User: I have an antibody Fv designed against a bacterial HPt domain-containing protein. How does it sit on the target?

Target: MNALKWDREFAMEQAADDRELLQELLTIFKDSLQADVLLIEQGLEEESPSKVCSAAHSIKGASASLGIMGIKELALIIEEESRAGGLETARLKLPELQSLLHQVQNL

Starting design: VH: QVQLVQSGAEVKKPGASVKVSCKAFGYTSTMYLDHWVRQAPGQGLEWVGWILLRRDKTRYAQKFQGRVTMTRDTSISTAYMELSRLRSDDTAVYYCARSYNWAAFVFASWGQGTMVTVSS VL: DIQMTQSPSSVSASVGDRVTIACQASQYSSNNLNWYQQRPGKAPQLLIYAADILHSGVPSRFSGSGSGTDFTLTINSLQPEDFATYYCQQNLGRPLTFGGGTKLEIK

Co-folded model of the target and the binder:
């Protein structure tokens, strides 16, 4: 199952056709994603739509830049609801986001 | 915050060369490409090329191939662009820009620009 | 090469207006289209990347949209500091290309 929907060709182009650079960018992305998922968890605990929205926005930007479309799509849905003050989608989708975080570790 | 500081304005005659520097200050560990973009007076932006700061790999726009050389000195966080066989239509402000950390072609930080004037 | 056509080349508007700037690619382009603001006498600054993702610190009155060949930058509730020239940029073609710019003049 390709739940990440990773556009590898796009990612390679975004890394200037340099495989070593792509791996360095992915390493930074993995760390950033882990931190932002934690911020979503904390925002849900604190009942803070603004904190969830900010973290989801960051995840969306990073994943879009590397062509990891499965994460981008999920972050977009969370961002849109939390911008409107809702947290239900973020709670329901958090396990899927955590699963994608685990899958990203294999890149 | 990352700041990019470029060398000062240059006045050159046709046929000469110019070398512009771009030094990064602050947190730079995640910026991997230095891009050069120029802007002739009253005109738009034109991409010149990039250099990969961690390795000696470059890519130049076809228009500049053979006249531009980009180098770097990572020990002082500085990238260079040298343009040779200058002509009057090379008169422009030359900007360095560094990419966003996981998006090699999203120009997140820009230098202040270096005016290069080519006149007889 | 992918050519980027911006329209209009200039626009004059009042504070509080909604302004829309268009950018059209000559060939199908990815959604990794970027927008920059250049105030007079200053270097360009990143506004939006990946077609619709706001760069950190950019006011929410700015938004981007579009895909494929047609992209827009929208400024809601125009402010005096928005007087600038706006450039789109595609990042898949070689060379990388910018649109011709749209100069925004505020009355």
């Amino acid at each position: 199952m390709n739940a990440l929907k990773w556009d590898r060709e796009f990612a390679m182009e975004q890394a200037a056709d340099d495989r070593e650079l792509l791996q360095e960018l992915l390493t930074i992305f993995k760390d950033s994603l882990q931190a932002d998922v934690l911020l979503i968890e904390q925002g849900l605990e604190e009942e803070s739509p603004s904190k969830v929205c900010s973290a989801a926005h960051s995840i969306k930007g990073a994943s879009a830049s590397l062509g990891i479309m499965g994460i981008k799509e999920l972050a977009l849905i969370i961002e849109e609801e939390s911008r409107a003050g809702g947290l239900e989608t973020a709670r329901l989708k958090l396990p899927e986001l955590q699963s994608l975080l685990h899958q990203v570790q294999n890149l | 915050q990352v700041q990019l500081v470029q060398s000062g304005a240059e006045v050159k005659k046709p046929g000469a060369s110019v070398k512009v520097s771009c030094k990064a200050f602050g947190y730079t560990s995640t910026m991997y490409l230095d891009h050069w973009v120029r802007q002739a007076p009253g005109q738009g932006l034109e991409w010149v090329g990039w250099i990969l700061l961690r390795r000696d790999k470059t890519r130049y726009a076809q228009k500049f191939q053979g006249r531009v050389t980009m180098t770097r000195d990572t020990s002082i966080s500085t990238a260079y662009m040298e343009l040779s066989r200058l002509r009057s239509d090379d008169t422009a402000v030359y900007y360095c820009a560094r990419s966003y950390n996981w998006a090699a072609f999203v120009f997140a930080s820009w230098g202040q620009g270096t005016m290069v004037t080519v006149s007889s | 090469d992918i050519q980027m056509t911006q329209s209009p080349s200039s626009v004059s508007a009042s504070v509080g207006d909604r302004v829309t700037i268009a950018c059209q690619a000559s060939q199908y382009s990815s959604n990794n289209l970027n927008w920059y603001q250049q105030r007079p006498g200053k270097a360009p600054q990143l506004l939006i990347y990946a077609a619709d993702i706001l760069h950190s610190g950019v006011p929410s009155r700015f938004s981007g949209s579009g895909s494929g060949t047609d992209f827009t930058l929208t400024i809601n509730s125009l402010q005096p500091e928005d007087f600038a020239t706006y450039y789109c940029q595609q990042n898949l073609g070689r060379p990388l290309t910018f649109g011709g710019g749209t100069k925004l003049e505020i009355k």

Expert: It lies across several helices and an acidic loop. All structures and outcomes here are computed predictions, not laboratory measurements. Numbering is sequential along each chain.

Heavy-chain Trp102, in CDR-H3, rests against target Ile28, Ser32, Ala62 and Leu66. Heavy-chain Arg55 forms salt bridges with target Asp18, Glu20 and Glu24. The light chain covers target Phe10 and Gly61, and its Arg94 pairs with target Asp17.

User: Is binding lower or higher after light-chain Asn32 to Ala?

Expert: Higher, by prediction, making this the running best. This CDR-L1 residue keeps its contact with target Phe10 and gives up a hydrogen bond to target Gln14, which bonds to light-chain Asn91 instead. The smaller side chain may let its neighbours settle closer.

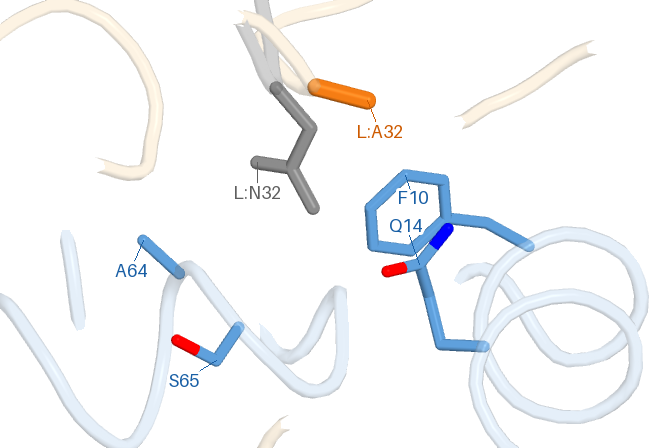
Light-chain Asn32 to Ala, old side chain gray and new orange, with target Phe10, Gln14, Ala64 and Ser65 in blue. In every panel, a dashed line is a polar contact in that particular model; the text goes by what most predictions agree on, which may be fewer bonds.

User: How do heavy-chain Thr30 to Leu and Lys57 to Trp look?

Expert: Poor; predicted binding deteriorates. Leu30 loses a faint contact with target Ile28. Trp57 meets target Glu20 but lacks lysine's hydrogen bonds to the backbone of target Ala16 and Asp17. The pose shifts, and either substitution could be responsible.

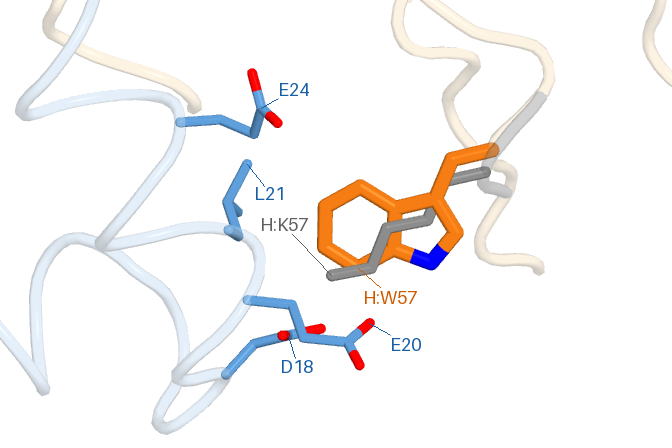
Heavy-chain Lys57 to Trp near target Asp18 and Glu20, with the old binder laid onto the new pose.

User: Quick check on light-chain Asn31 to Tyr: gain, loss, or wash?

Expert: A predicted gain, and it carries forward. Asparagine only grazes the target, whereas tyrosine lies against target Phe10 and Met69 and hydrogen-bonds to the backbone of Ala64. A ring tipped with a hydroxyl seems to suit this hydrophobic patch with a polar edge.

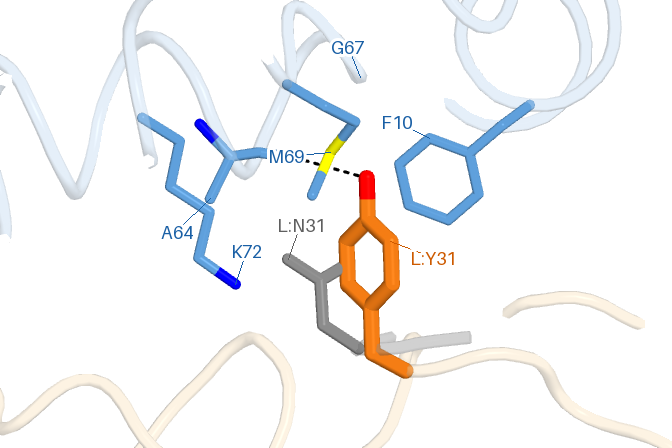
Light-chain Asn31 to Tyr with target Phe10, Ala64 and Met69.

User: Does heavy-chain Trp102 to Leu improve or worsen binding?

Expert: It greatly worsens predicted binding. In the running best, tryptophan covers target Gly61, Ala62 and Ser65. Leucine keeps Ala62 but otherwise meets target Leu25, Ile28, Phe29 and Leu66. These hydrophobic contacts apparently cannot replace a broad, flat ring.

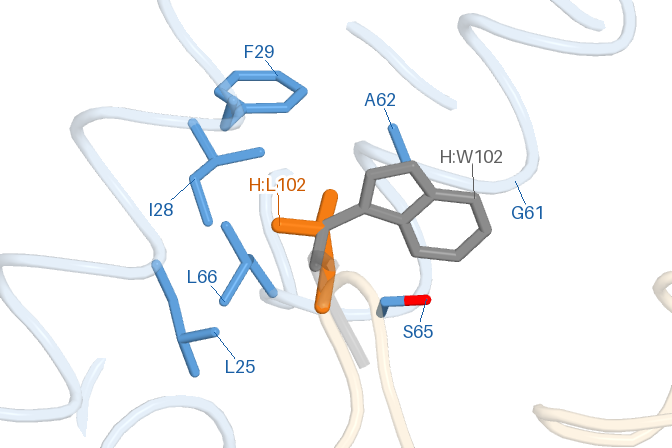
Heavy-chain Trp102 to Leu among target Ile28, Phe29, Ala62 and Ser65.

User: Is binding lower or higher with heavy-chain Leu52 to Ile and light-chain Ser30 to Arg?

Expert: Neither; the prediction is essentially the same, so the running best stands. Heavy-chain position 52 trades target Leu21 for Asp18. Light-chain Arg30 adds salt bridges to target Asp7, Glu9 and Glu13, perhaps offset by the cost of stripping water from those charges.

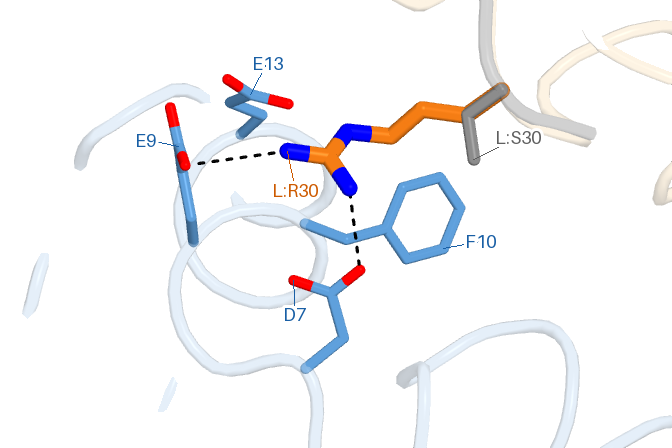
Light-chain Ser30 to Arg with target Asp7, Glu9 and Glu13.

User: How do heavy-chain Asn101 to Leu and Trp102 to Leu look together?

Expert: Very poor; modelled binding drops sharply. Position 101 only brushes target Leu25 and Ile28 either way, while Leu102 again loses target Gly61 and Ser65. Given its effect alone, the tryptophan substitution is the likely cause.

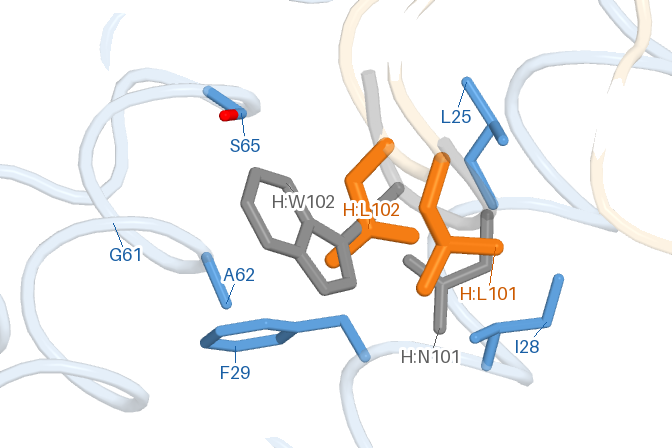
Heavy-chain Asn101 to Leu and Trp102 to Leu near target Leu25, Ile28 and Ala62.

User: Heavy-chain Ala103 to Phe: gain, loss, or wash?

Expert: A predicted loss. Alanine skims target Ser65, whereas phenylalanine presses against it, and neighbouring heavy-chain Trp102 exchanges target Gly61 for Ser32 and Leu66. The added bulk may crowd CDR-H3.

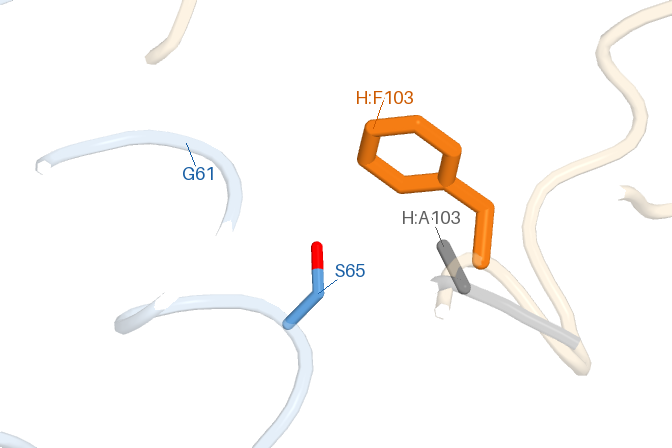
Heavy-chain Ala103 to Phe beside target Gly61 and Ser65.

User: Does combining heavy-chain Ala103 to Phe with light-chain Ser30 to Arg improve or worsen binding?

Expert: It worsens predicted binding against the running best. Arg30 gains a salt bridge to target Asp7 and firmer contact with Phe10, but Phe103 again leans on target Ser65, and heavy-chain Trp102 again leaves target Gly61.

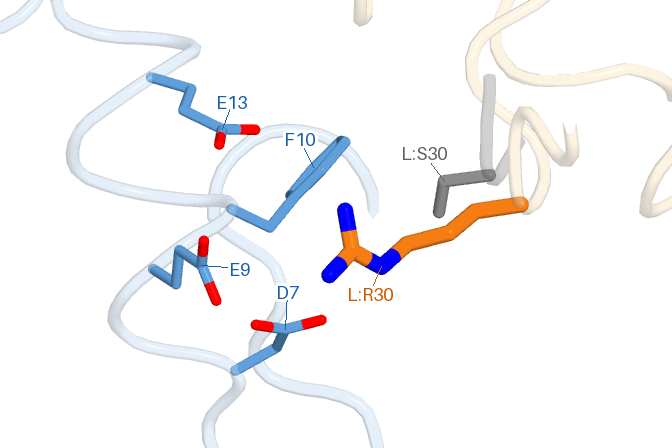
Light-chain Ser30 to Arg near target Asp7 and Phe10.

User: Is binding lower or higher after heavy-chain Leu33 to Ala, Arg55 to Ser and Ala103 to Phe?

Expert: Far lower, as computed. Position 33 has no lasting target contact either way. Ser55 forfeits the salt bridges to target Asp18, Glu20 and Glu24, which plausibly compounds the cost of Phe103 against target Ser65.

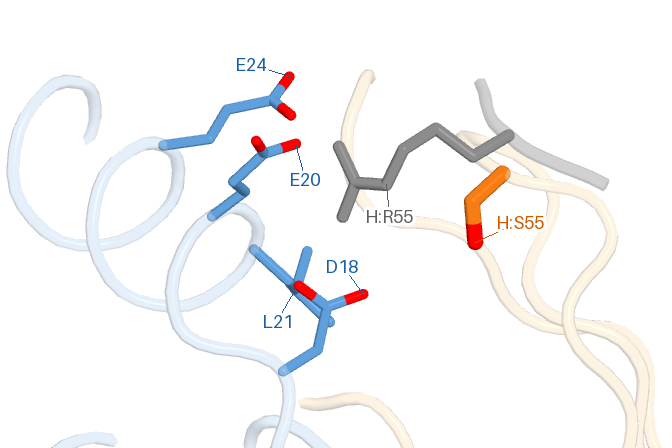
Heavy-chain Arg55 to Ser with target Asp18, Glu20 and Glu24.

User: How do heavy-chain Arg54 to Asn and light-chain Ser29 to Ile look?

Expert: Promising: predicted binding improves, and both join the running best. Heavy-chain position 54 only grazes target Glu24 before and after, and light-chain position 29 has no persistent contact. The contacts do not explain this gain.

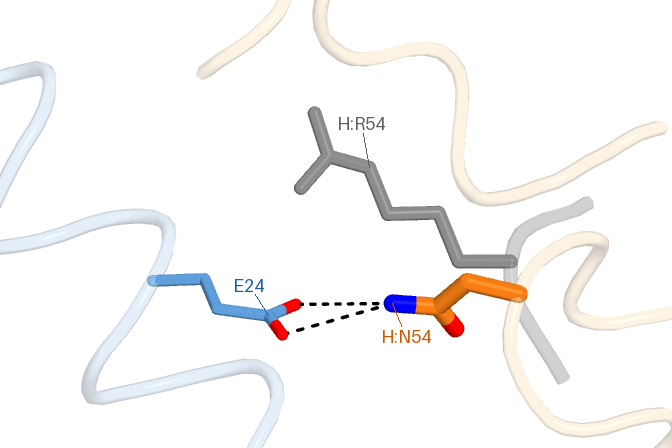
Heavy-chain Arg54 to Asn beside target Glu24.

User: Heavy-chain Ala103 to Phe on this new background: gain, loss, or wash?

Expert: A computed loss. Light contact with target Leu25 and Ser65 becomes close packing against Ser65. Heavy-chain Tyr32 regains target Leu25 and Ile28, apparently without making up the difference.

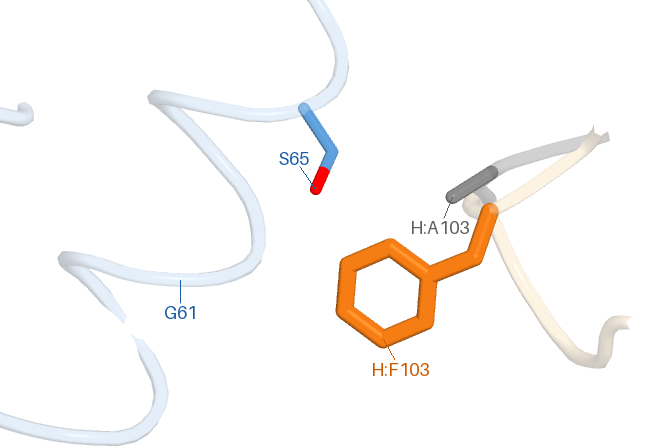
Heavy-chain Ala103 to Phe with target Gly61 and Ser65.

User: Do heavy-chain Leu52 to Val and Arg55 to Asn improve or worsen binding?

Expert: They worsen it in the prediction. Val52 retains target Leu21, but the short, neutral Asn55 loses the salt bridges to target Glu20 and Glu24. The missing charge is the likelier cause, though it is not isolated.

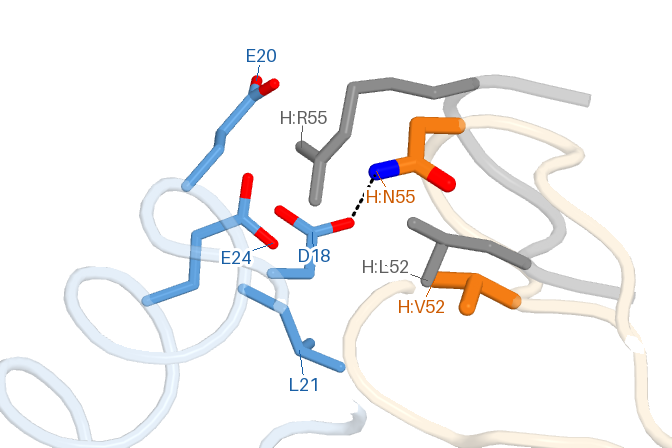
Heavy-chain Leu52 to Val and Arg55 to Asn near target Glu20, Leu21 and Glu24.

User: Is binding lower or higher after heavy-chain Ala103 to Ser?

Expert: Neither; expected binding is about the same, and alanine stays. Both side chains just brush target Leu25 and Ser65, suggesting that small size matters more here than polarity.

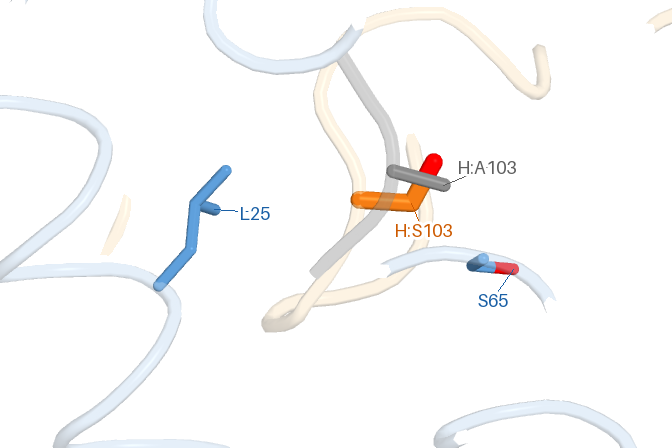
Heavy-chain Ala103 to Ser with target Leu25 and Ser65.

User: How do heavy-chain Asn54 to His and Asn101 to Leu look with light-chain Leu92 to Asn?

Expert: Promising: modelled binding improves, giving a new running best. His54 turns a glancing contact with target Glu24 into a hydrogen bond. Leu101 keeps target Ile28, now offering it a hydrophobic partner, while light-chain Asn92 loosens contact with target Phe10 and Glu13. No single substitution can take the credit.

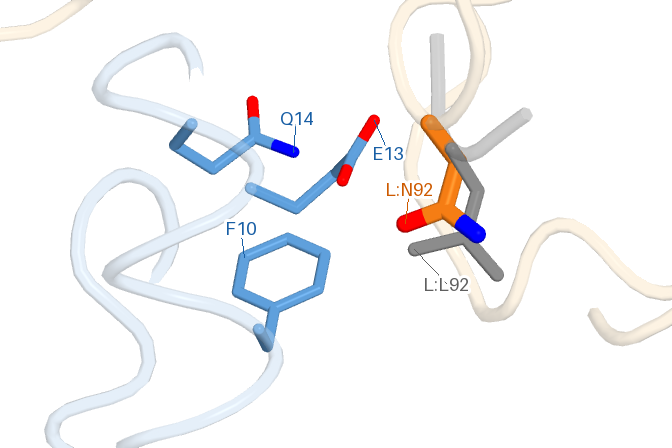
Light-chain Leu92 to Asn near target Phe10, Glu13 and Gln14.

User: Quick check on heavy-chain Trp102 to Leu in this design: gain, loss, or wash?

Expert: A large predicted loss. Leucine keeps target Ile28 and Ala62 and adds Leu25 and Phe29, while heavy-chain Arg55 loses its salt bridge to target Glu24. Touching more residues need not mean fitting better.

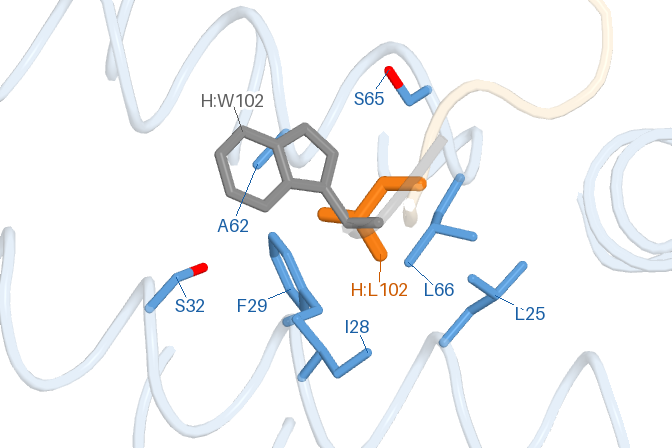
Heavy-chain Trp102 to Leu among target Leu25, Ile28, Phe29 and Ala62.

User: Does heavy-chain Ala103 to Phe improve or worsen binding now?

Expert: It worsens predicted binding severely. The ring again bears on target Ser65, which alanine only skims. Heavy-chain Met31 loses target Ile28 and light-chain Ser30 loses target Phe10, so crowding may unsettle both chains.

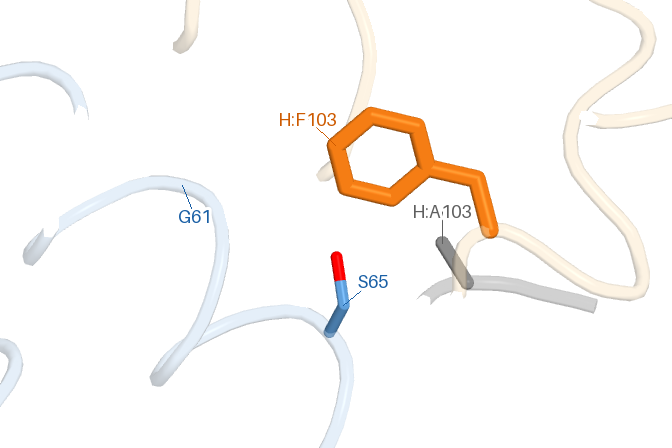
Heavy-chain Ala103 to Phe near target Gly61 and Ser65.

User: Is binding lower or higher after heavy-chain Met31 to Arg and light-chain Ser30 to Arg?

Expert: Lower, by prediction. Heavy-chain Arg31 abandons target Ile28 for a salt bridge with Glu24. Light-chain Arg30 keeps target Phe10 and pairs with Asp7, Glu9 and Glu13. The new charge pairs may not repay the lost hydrophobic contact.

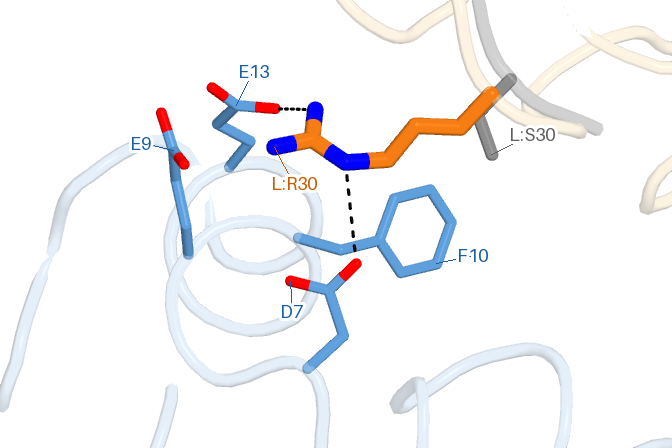
Light-chain Ser30 to Arg with target Asp7, Glu9, Phe10 and Glu13.

User: How does heavy-chain Trp102 to Phe look?

Expert: Very poor; computed binding falls steeply. Phenylalanine keeps target Ile28 and Ala62 and adds Phe29 and Leu66, while the light chain loses some packing against target Phe10 and Ala64. Aromaticity alone seems insufficient without tryptophan's size and shape.

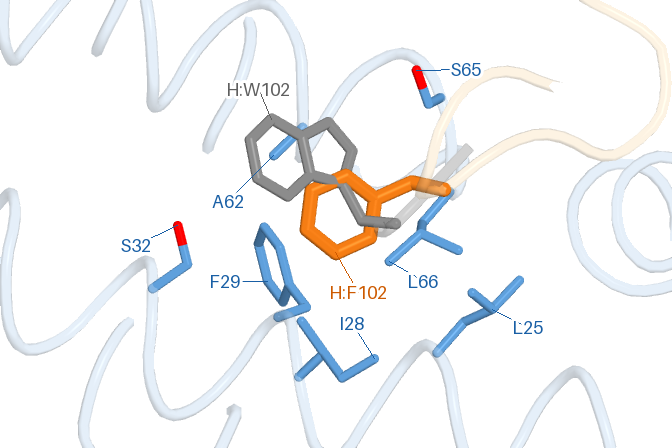
Heavy-chain Trp102 to Phe among target Ile28, Phe29, Ala62 and Leu66.

User: Which design is best overall?

Expert: The one carrying heavy-chain Arg54 to His and Asn101 to Leu, with light-chain Ser29 to Ile, Asn31 to Tyr, Asn32 to Ala and Leu92 to Asn. Its predicted binding is far better than the starting design's, and its interface is modelled with confidence.

Final design: VH: QVQLVQSGAEVKKPGASVKVSCKAFGYTSTMYLDHWVRQAPGQGLEWVGWILLHRDKTRYAQKFQGRVTMTRDTSISTAYMELSRLRSDDTAVYYCARSYLWAAFVFASWGQGTMVTVSS VL: DIQMTQSPSSVSASVGDRVTIACQASQYISYALNWYQQRPGKAPQLLIYAADILHSGVPSRFSGSGSGTDFTLTINSLQPEDFATYYCQQNNGRPLTFGGGTKLEIK

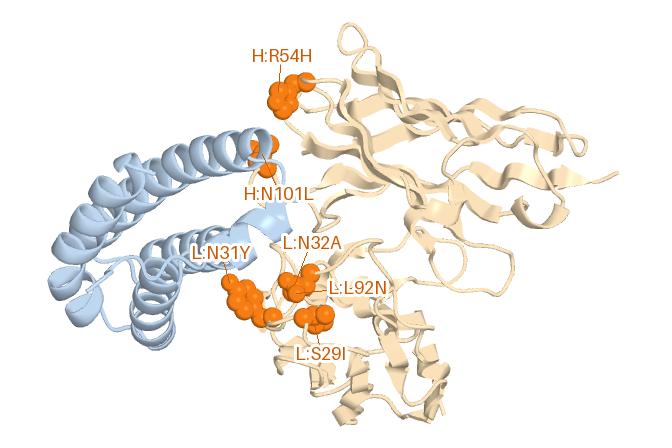
The final complex, target pale blue and binder pale orange, with side chains that differ from the start as orange spheres.

User: What does this target want from a binder?

Expert: The predictions favor tryptophan at heavy-chain 102, against target Ile28 and Ala62, with a small neighbour at 103. On the light chain, they favor tyrosine at 31 and a small alanine at 32, both around target Phe10.

Combined substitutions suggest, less certainly, a long positive side chain at heavy-chain 55 for target Glu20 and Glu24, lysine at heavy-chain 57 for the acidic loop, a hydrogen-bond partner for target Glu24 at heavy-chain 54, and hydrophobic residues at heavy-chain 31 and 101 against target Ile28.

The predictions argue against shrinking heavy-chain Trp102, putting a bulky ring at heavy-chain 103, or counting on extra salt bridges from light-chain 30 simply because the nearby target surface is acidic.